A nanobody against a polymerase nucleotidyl transferase domain

A lysine stood on a helix of the target, offering a positive charge at its tip and a hydrocarbon stalk beneath, with a valine-bearing turn and a hydrophobic loop nearby. That was our site, on a polymerase nucleotidyl transferase domain-containing protein from Rhodospirillales. Every complex here was modelled, and every binding outcome was a prediction rather than a measurement.

Target sequence: MRATVPPDLLDSVVAFFQPQRVILFGSRARGDDGADSDVDLLVVVDDDTPAEKVTLQAGYESRRSYRKAVDVIPVRDSVFRKKRNIVGTLSFSAAHDGVVVYERS

Starting nanobody: QVQLAETGGGLVQPGGARTLSCAASESLSNIYLLGWYRQAPGKPRELVAEILSSGFILYGDSLKGRFTISRDNAANTVNLQMNNLAPEDTALYYCNAFVLRNGKVEEYWGQGTQVTVSS

Modelled complex:
Amino acid sequence: MRATVPPDLLDSVVAFFQPQRVILFGSRARGDDGADSDVDLLVVVDDDTPAEKVTLQAGYESRRSYRKAVDVIPVRDSVFRKKRNIVGTLSFSAAHDGVVVYERS
Amino acid sequence: QVQLAETGGGLVQPGGARTLSCAASESLSNIYLLGWYRQAPGKPRELVAEILSSGFILYGDSLKGRFTISRDNAANTVNLQMNNLAPEDTALYYCNAFVLRNGKVEEYWGQGTQVTVSS
């Protein structure tokens, strides 16, 4: 099964964060999802992004109009780059099993 | 420069418990992300637990429930409580910190503390 993200969800997340990229990971990225599977998004943001936007609350605010279960998790670019090769991190999962669904040009 | 010093390692019997402590040379309020990582011989380094300045916590997938990370801002330490230890938990445990300075992220590692679970 191919990984997908609802376009309205992705548009809301991108508008909120103006990120470097958005990576779908977890069950939907692995293709073992059902119709009601959670959507897990890692949102790679610039290192100078204000701290209040690099929080779980910001992740929730970016998608609050979306009614299905969604985890939207922002991460700073340098942290992503340094953690993506460390087993068990979200950045590792995103880098190895994830699908880039948005990337800044 | 942030210096990180791990303590609390050593030999422990299976089923036992141990608390690791990471002392930072700088206030934890200035540290964006702190965590514990481990590496067993011949295996890649893996996440044990990490905690952001906001209090958000992530655990390694297979380690949830047995290990607890916490901050002690007064003591300026980040602690890892490990329960029900098994031989597969034998590893060198490292403290790691990310500091945000002038919009830039800096990373620091401790030298590590060995935990050995004998059987």

Numbering ran sequentially along each chain, with no antibody scheme. The lysine was target Lys83, hydrogen-bonded to binder framework residue Tyr37. From CDR3, Phe98 lay across target Val79, Lys82 and Lys83. In CDR1, Tyr32 rested against target Arg76 and Val79, while Phe56 and Leu58 of CDR2 met target Leu56 and Leu90, respectively. The framework also lined the target loop from Ile86 to Thr89. Each step made substitutions in the binder and was compared with the running best.

1. With p.Glu50Asp/p.Leu52Met/p.Phe98Tyr, predicted affinity was essentially unchanged. In CDR2, Asp50 formed a salt bridge with target Lys83, which the glutamate had only grazed, and position 52 remained free of stable contacts. Tyr98 covered the same residues as the phenylalanine, while binder Pro44 left target Val87. The new charge pair brought no net gain in this company, and we kept the starting design.

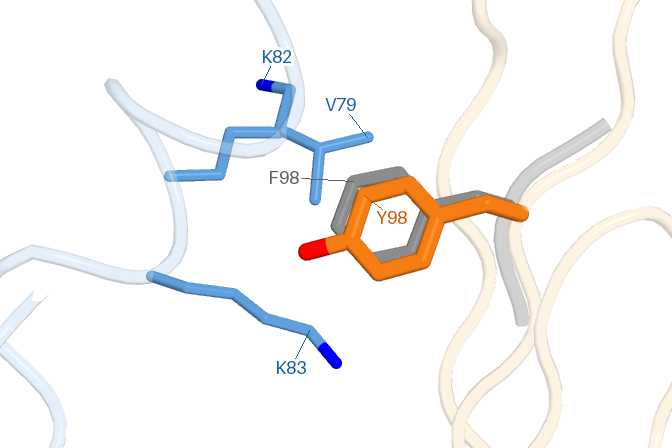
The p.Phe98Tyr substitution, old side chain in gray and new in orange, with target Val79, Lys82 and Lys83 in blue. Each close-up shows one of several predicted models, with close polar atoms joined by dashes; the discussion ignores those that don't recur across predictions.

2. The substitution p.Phe56Tyr left computed binding about where it was. Both rings leaned on target Leu56, so the added hydroxyl appeared to offer little to this hydrophobic contact. Phenylalanine stayed.

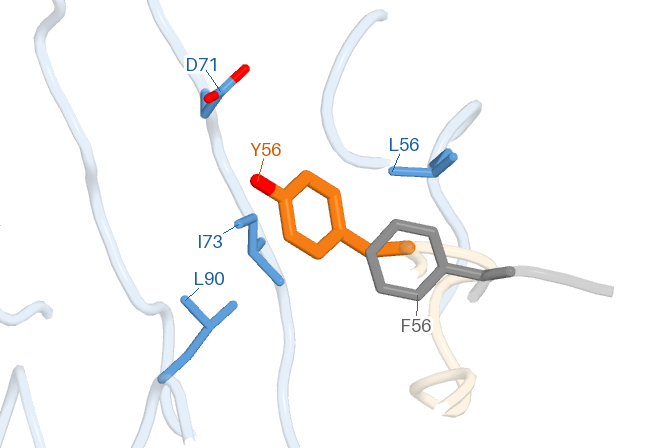
The p.Phe56Tyr substitution with target Leu56, Asp71, Ile73 and Leu90.

3. At the same position, p.Phe56Leu was predicted to make little difference. Leucine reached target Leu56 as the ring had, suggesting that this contact did not require aromatic character. The running best did not change.

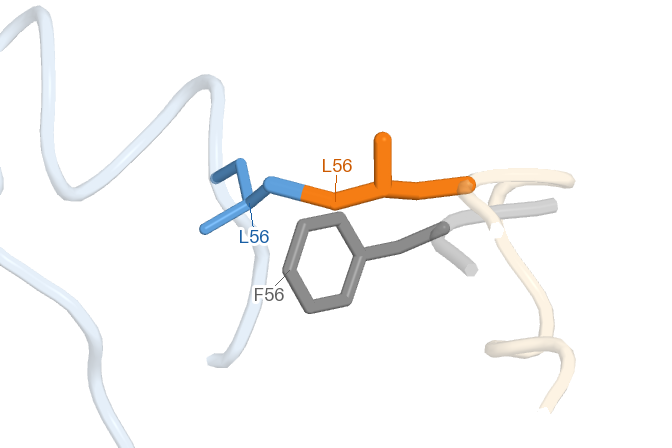
The p.Phe56Leu substitution beside target Leu56.

4. For p.Phe56Gly/p.Leu58Phe/p.Asn96Arg, the modelled interface deteriorated severely. No reliable placement of the binder emerged, so there were no new contacts to read. Glycine removed the side chain facing target Leu56, phenylalanine added bulk beside target Leu90, and arginine put a positive charge where CDR3 Asn96 had brushed target Lys83. Any of these could have contributed, and we discarded the set.

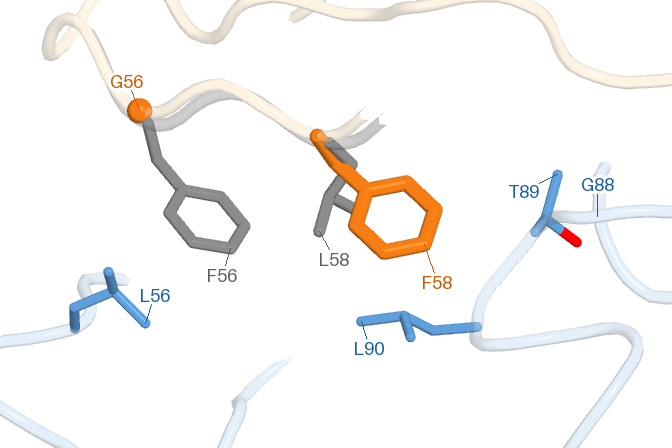
The p.Leu58Phe and p.Phe56Gly substitutions, overlaid on the earlier design's pose, with target Leu56, Gly88, Thr89 and Leu90.

5. On its own, p.Phe98Leu was predicted to strengthen binding. Leucine held on to target Val79 and Lys83 but gave up Lys82. Binder Val105, also in CDR3, left target Asp47 and settled against Val79 and Lys82, while binder Leu58 gained target Thr89. The smaller, branched side chain may have let CDR3 sit more snugly on the helix. This became the running best.

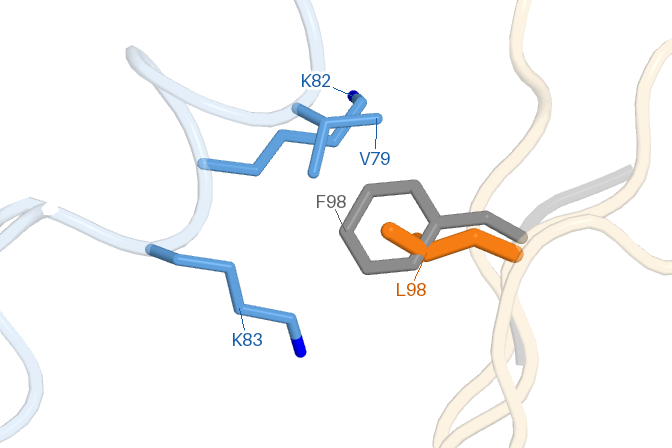
The p.Phe98Leu substitution with target Val79, Lys82 and Lys83.

6. After p.Glu106Asn, computed binding held level. Neither residue at this CDR3 position made a lasting contact with the target, which probably explained why losing the charge mattered so little. We kept glutamate.

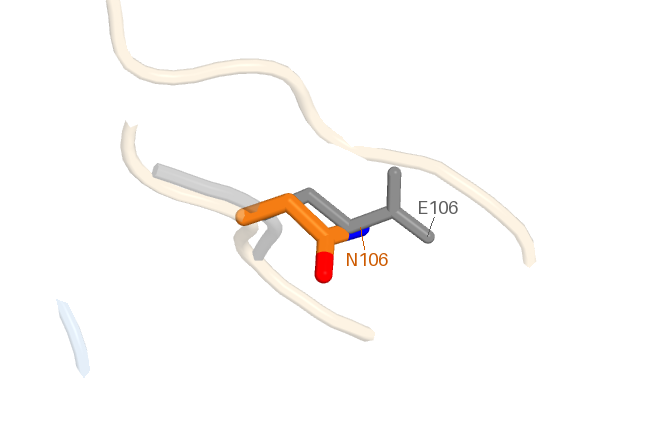
The p.Glu106Asn substitution, with no target residue near enough to draw.

7. The combination p.Tyr32Met/p.Asn96Arg/p.Leu100Met was predicted to diminish binding greatly, and its complex could not be modelled with confidence. In the running best, Tyr32 touched target Val54, Arg76 and Val79, CDR3 Leu100 skimmed target Asp47 and Arg76, and Asn96 hydrogen-bonded to target Lys83. Arginine at 96, shared with step 4, was a plausible culprit, since it would crowd and repel the lysine, but it was never tested alone. Nothing was carried forward.

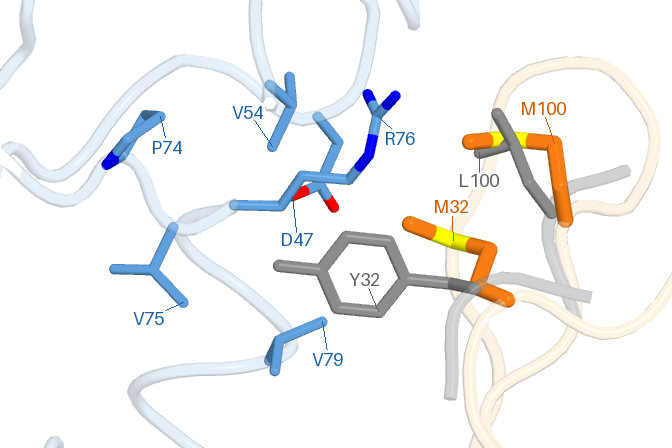
The p.Tyr32Met and p.Leu100Met substitutions, overlaid on the earlier design's pose, near target Asp47, Val54, Arg76 and Val79.

8. With p.Ser54Ala/p.Phe56Ile/p.Leu98Lys, predicted affinity was far lower, and the binding position was uncertain. CDR2 Ser54 had only brushed target Thr55, and isoleucine preserved the hydrophobic character facing target Leu56. Lysine at 98 looked the most disruptive, bringing positive charge against target Val79 and Lys83, although the three effects could not be separated. The running best stood.

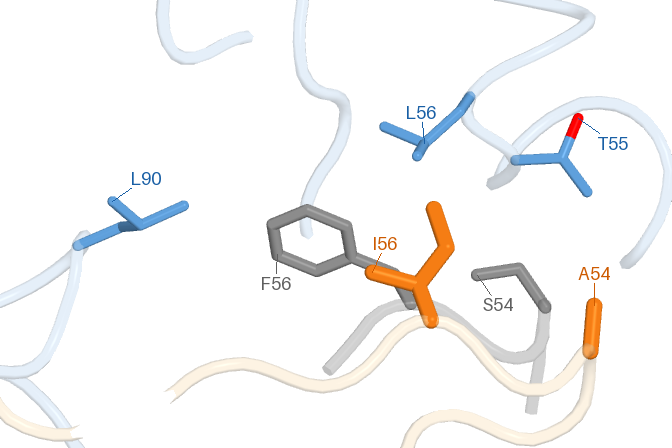
The p.Phe56Ile and p.Ser54Ala substitutions, overlaid on the earlier design's pose, with target Thr55, Leu56 and Leu90.

9. Computed binding went down with p.Tyr32Asp/p.Phe56Tyr/p.Val105Leu. Asp32 traded the ring's broad contact for a salt bridge with target Arg76, Tyr56 moved from target Leu56 to Ile73 and Leu90, and Leu105 kept the valine's partners. Binder Leu33 gained target Val79, and binder Glu50 reached target Thr89 and the Leu90 backbone. Meanwhile, framework residues 44 to 46 released target Val87, losing a backbone hydrogen bond. This mixed exchange pointed to no single cause, and we set the variant aside.

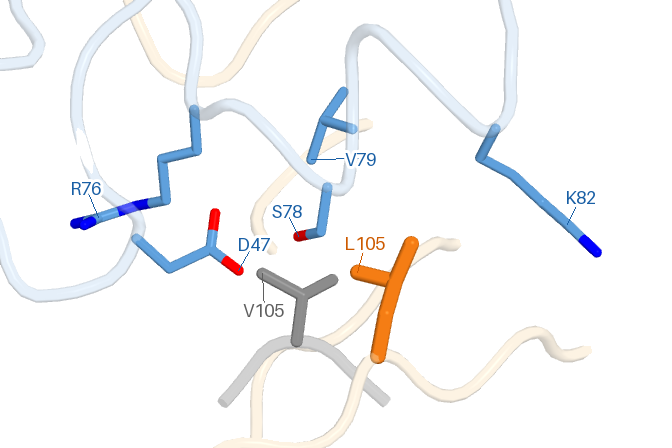
The p.Val105Leu substitution with target Ser78, Val79 and Lys82, and Asp47 and Arg76 also drawn.

10. The trio p.Tyr32Asp/p.Leu100Phe/p.Val105Asn was predicted to weaken binding. Asp32 paired with target Arg76 and touched Val79, Phe100 lay against target Asp47 and Arg76, and binder Leu98 picked up target Lys82. Asn105 hydrogen-bonded to target Ser78 but surrendered the valine's contact with Val79 and Lys82. Losing that nonpolar cover may have outweighed the gains, though no variant isolated it. None of the three was kept.

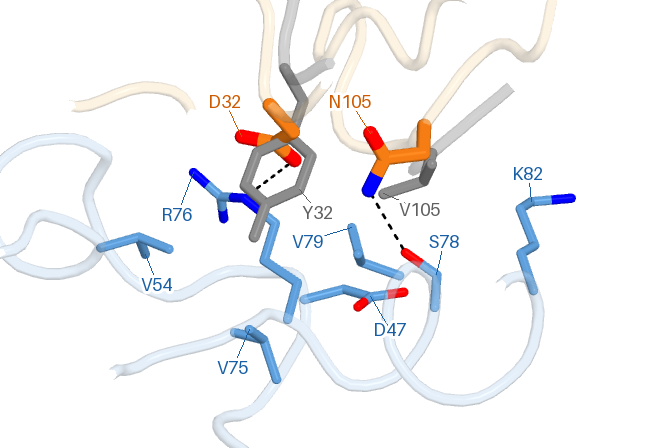
The p.Val105Asn and p.Tyr32Asp substitutions near target Arg76, Ser78, Val79 and Lys82.

11. When p.Glu50Tyr/p.Gly103Lys/p.Glu107Asn went in, the modelled interface deteriorated sharply, leaving no dependable arrangement to inspect. Glu50 had been lightly touching target Thr89, CDR3 Gly103 had grazed target Asp47 and Asp48, and CDR3 Glu107 had rested on target Lys82. A lysine near two aspartates might seem attractive, but the set also removed two acids from beside a basic helix, added a bulky ring and replaced a flexible glycine. The cause stayed unresolved, and the set was dropped.

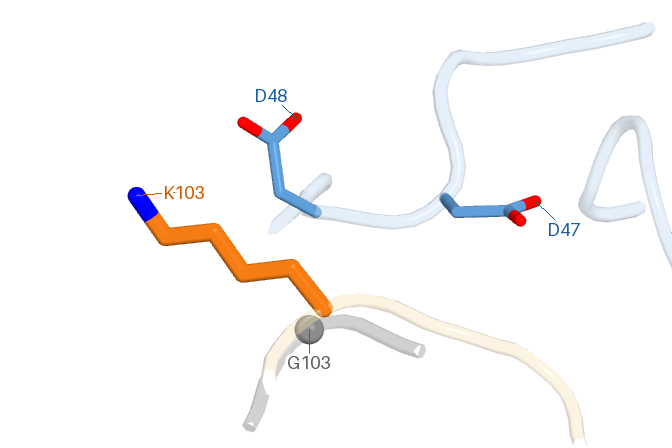
The p.Gly103Lys substitution, overlaid on the earlier design's pose, with target Asp47 and Asp48.

12. Predicted affinity was lower for p.Phe56Tyr/p.Leu100Tyr/p.Val105Leu. Tyr56 stayed on target Leu56, but Tyr100 lost the leucine's faint contact with target Asp47 and Arg76. Leu105 retained target Ser78 and Lys82 while slipping off Val79. Binder Glu107 gained a salt bridge with Lys82, apparently too little to offset a looser fit elsewhere in CDR3. We stayed with the running best.

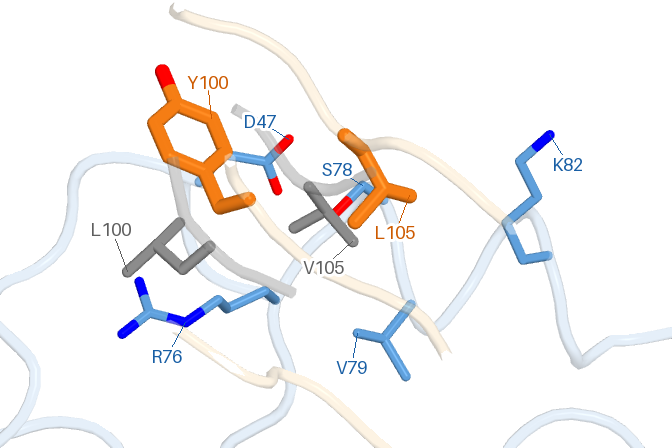
The p.Val105Leu and p.Leu100Tyr substitutions with target Asp47, Arg76, Ser78, Val79 and Lys82.

13. With p.Asn96Trp alone, computed binding went down steeply, and no trustworthy docked position was found. Here the loss belonged to one position. Asparagine had hydrogen-bonded to target Lys83, and the large indole probably could neither fit that space nor accept the bond. That reading also suited the two earlier variants with arginine here. Asn96 remained.

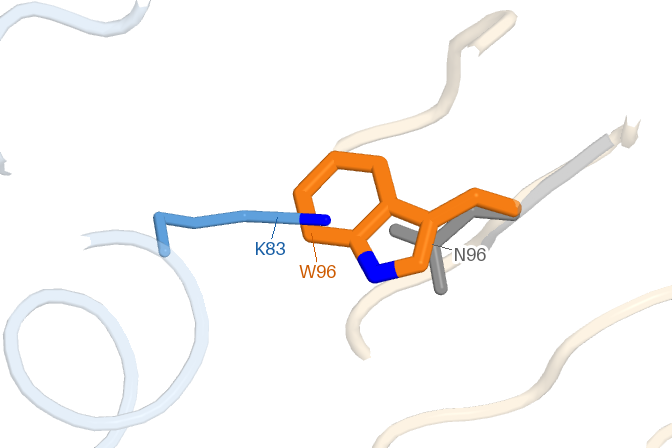
The p.Asn96Trp substitution, overlaid on the earlier design's pose, beside target Lys83.

14. The substitution p.Tyr32Ile was predicted to boost binding. Tyrosine had lain against target Val54, Arg76 and Val79, whereas isoleucine only grazed the latter two, and binder Leu58 lost target Thr89. The contacts did not explain the gain; perhaps the ring had been an awkward fit. Ile32 entered the running best.

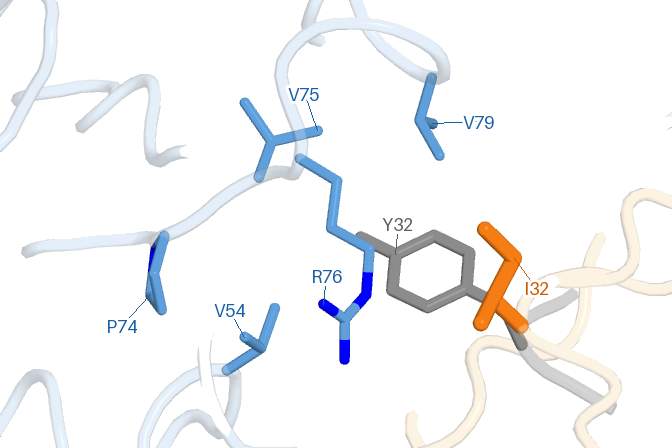
The p.Tyr32Ile substitution near target Val54, Arg76 and Val79.

15. With p.Ile32Asp/p.Ser54Thr/p.Leu58Met, the modelled interface improved. Asp32 made a salt bridge with target Arg76 and leaned on Val79. Thr54 met target Thr55 and Pro74, where serine had made no stable contact, and Met58 spanned target Thr89 as well as Leu90. Binder Glu50 gained Thr89 and a hydrogen bond to the Leu90 backbone, and binder Leu52 also reached Leu90. The framework released target Val87, as in step 9, so that loss was evidently tolerable. Since Asp32 had also appeared in two weaker variants, the credit belonged to the combination, and we carried all three forward.

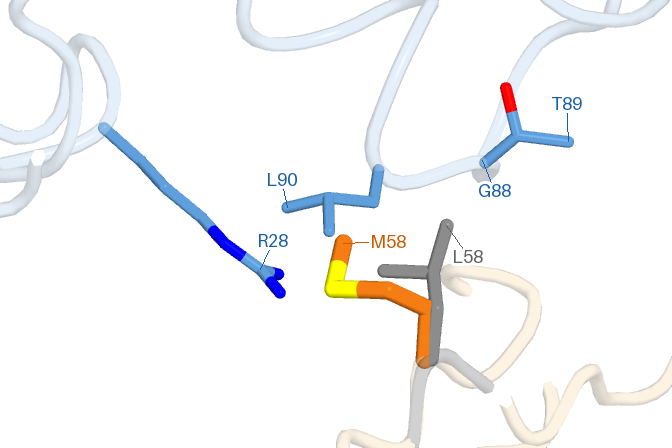
The p.Leu58Met substitution, with the old binder overlaid on the new pose, near target Arg28, Gly88, Thr89 and Leu90.

16. Tested singly, p.Val105Leu produced no clear change in predicted affinity. Leucine covered target Ser78, Val79 and Lys82, just as valine had. Binder Leu100 gained target Asp47 and binder Glu107 paired with target Lys82, while binder Asp32 lost target Val79. The extra carbon seemed tolerated in this background without adding much, so valine stayed.

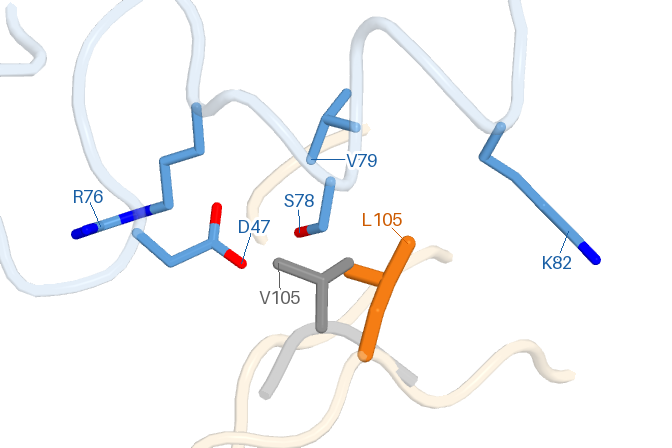
The p.Val105Leu substitution with target Asp47, Arg76, Ser78, Val79 and Lys82.

The overall best was the design from step 15, differing from the start by p.Tyr32Asp/p.Ser54Thr/p.Leu58Met/p.Phe98Leu. Its interface was modelled with confidence, and its predicted affinity was far higher than that of the starting nanobody.

Final nanobody: QVQLAETGGGLVQPGGARTLSCAASESLSNIDLLGWYRQAPGKPRELVAEILSTGFIMYGDSLKGRFTISRDNAANTVNLQMNNLAPEDTALYYCNALVLRNGKVEEYWGQGTQVTVSS

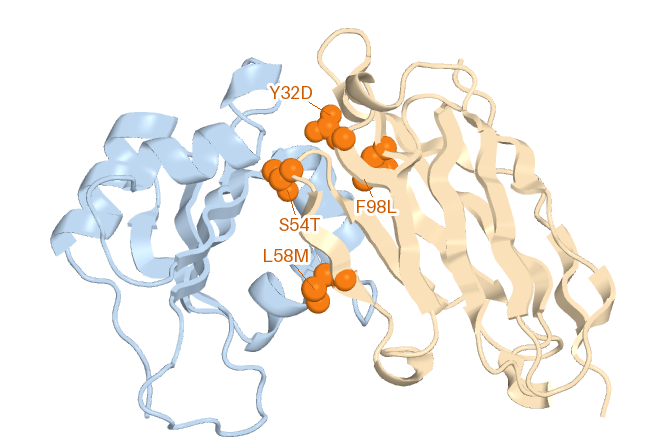
The whole final complex, target in pale blue and binder in pale orange, with side chains that differ from the start as orange spheres.

So what did this target want? Around its Lys83, the predictions favored polar partners: binder Tyr37 and Asn96 for hydrogen bonds, and Glu107 for a salt bridge. Over Val79 and the lysine stalks, they favored aliphatic side chains, with leucine preferred to phenylalanine at binder position 98, valine or leucine at 105, and Leu33 alongside. Facing target Arg76, binder position 32 did better with isoleucine than tyrosine, and with aspartate when Thr54 and Met58 came too.

Around target Thr89 and Leu90, the favored design offered hydrophobic Leu47, Leu52, Phe56 and Met58, with Glu50 bonding to the backbone and Thr54 reaching across to target Thr55 and Pro74. Binder position 56 tolerated tyrosine or leucine in the starting background. The clearest thing to avoid was bulk at binder position 96. More tentatively, because they came only in combinations, the predictions argued against positive charge at 96 or 98, aromatic rings at 100, and a polar residue at 105.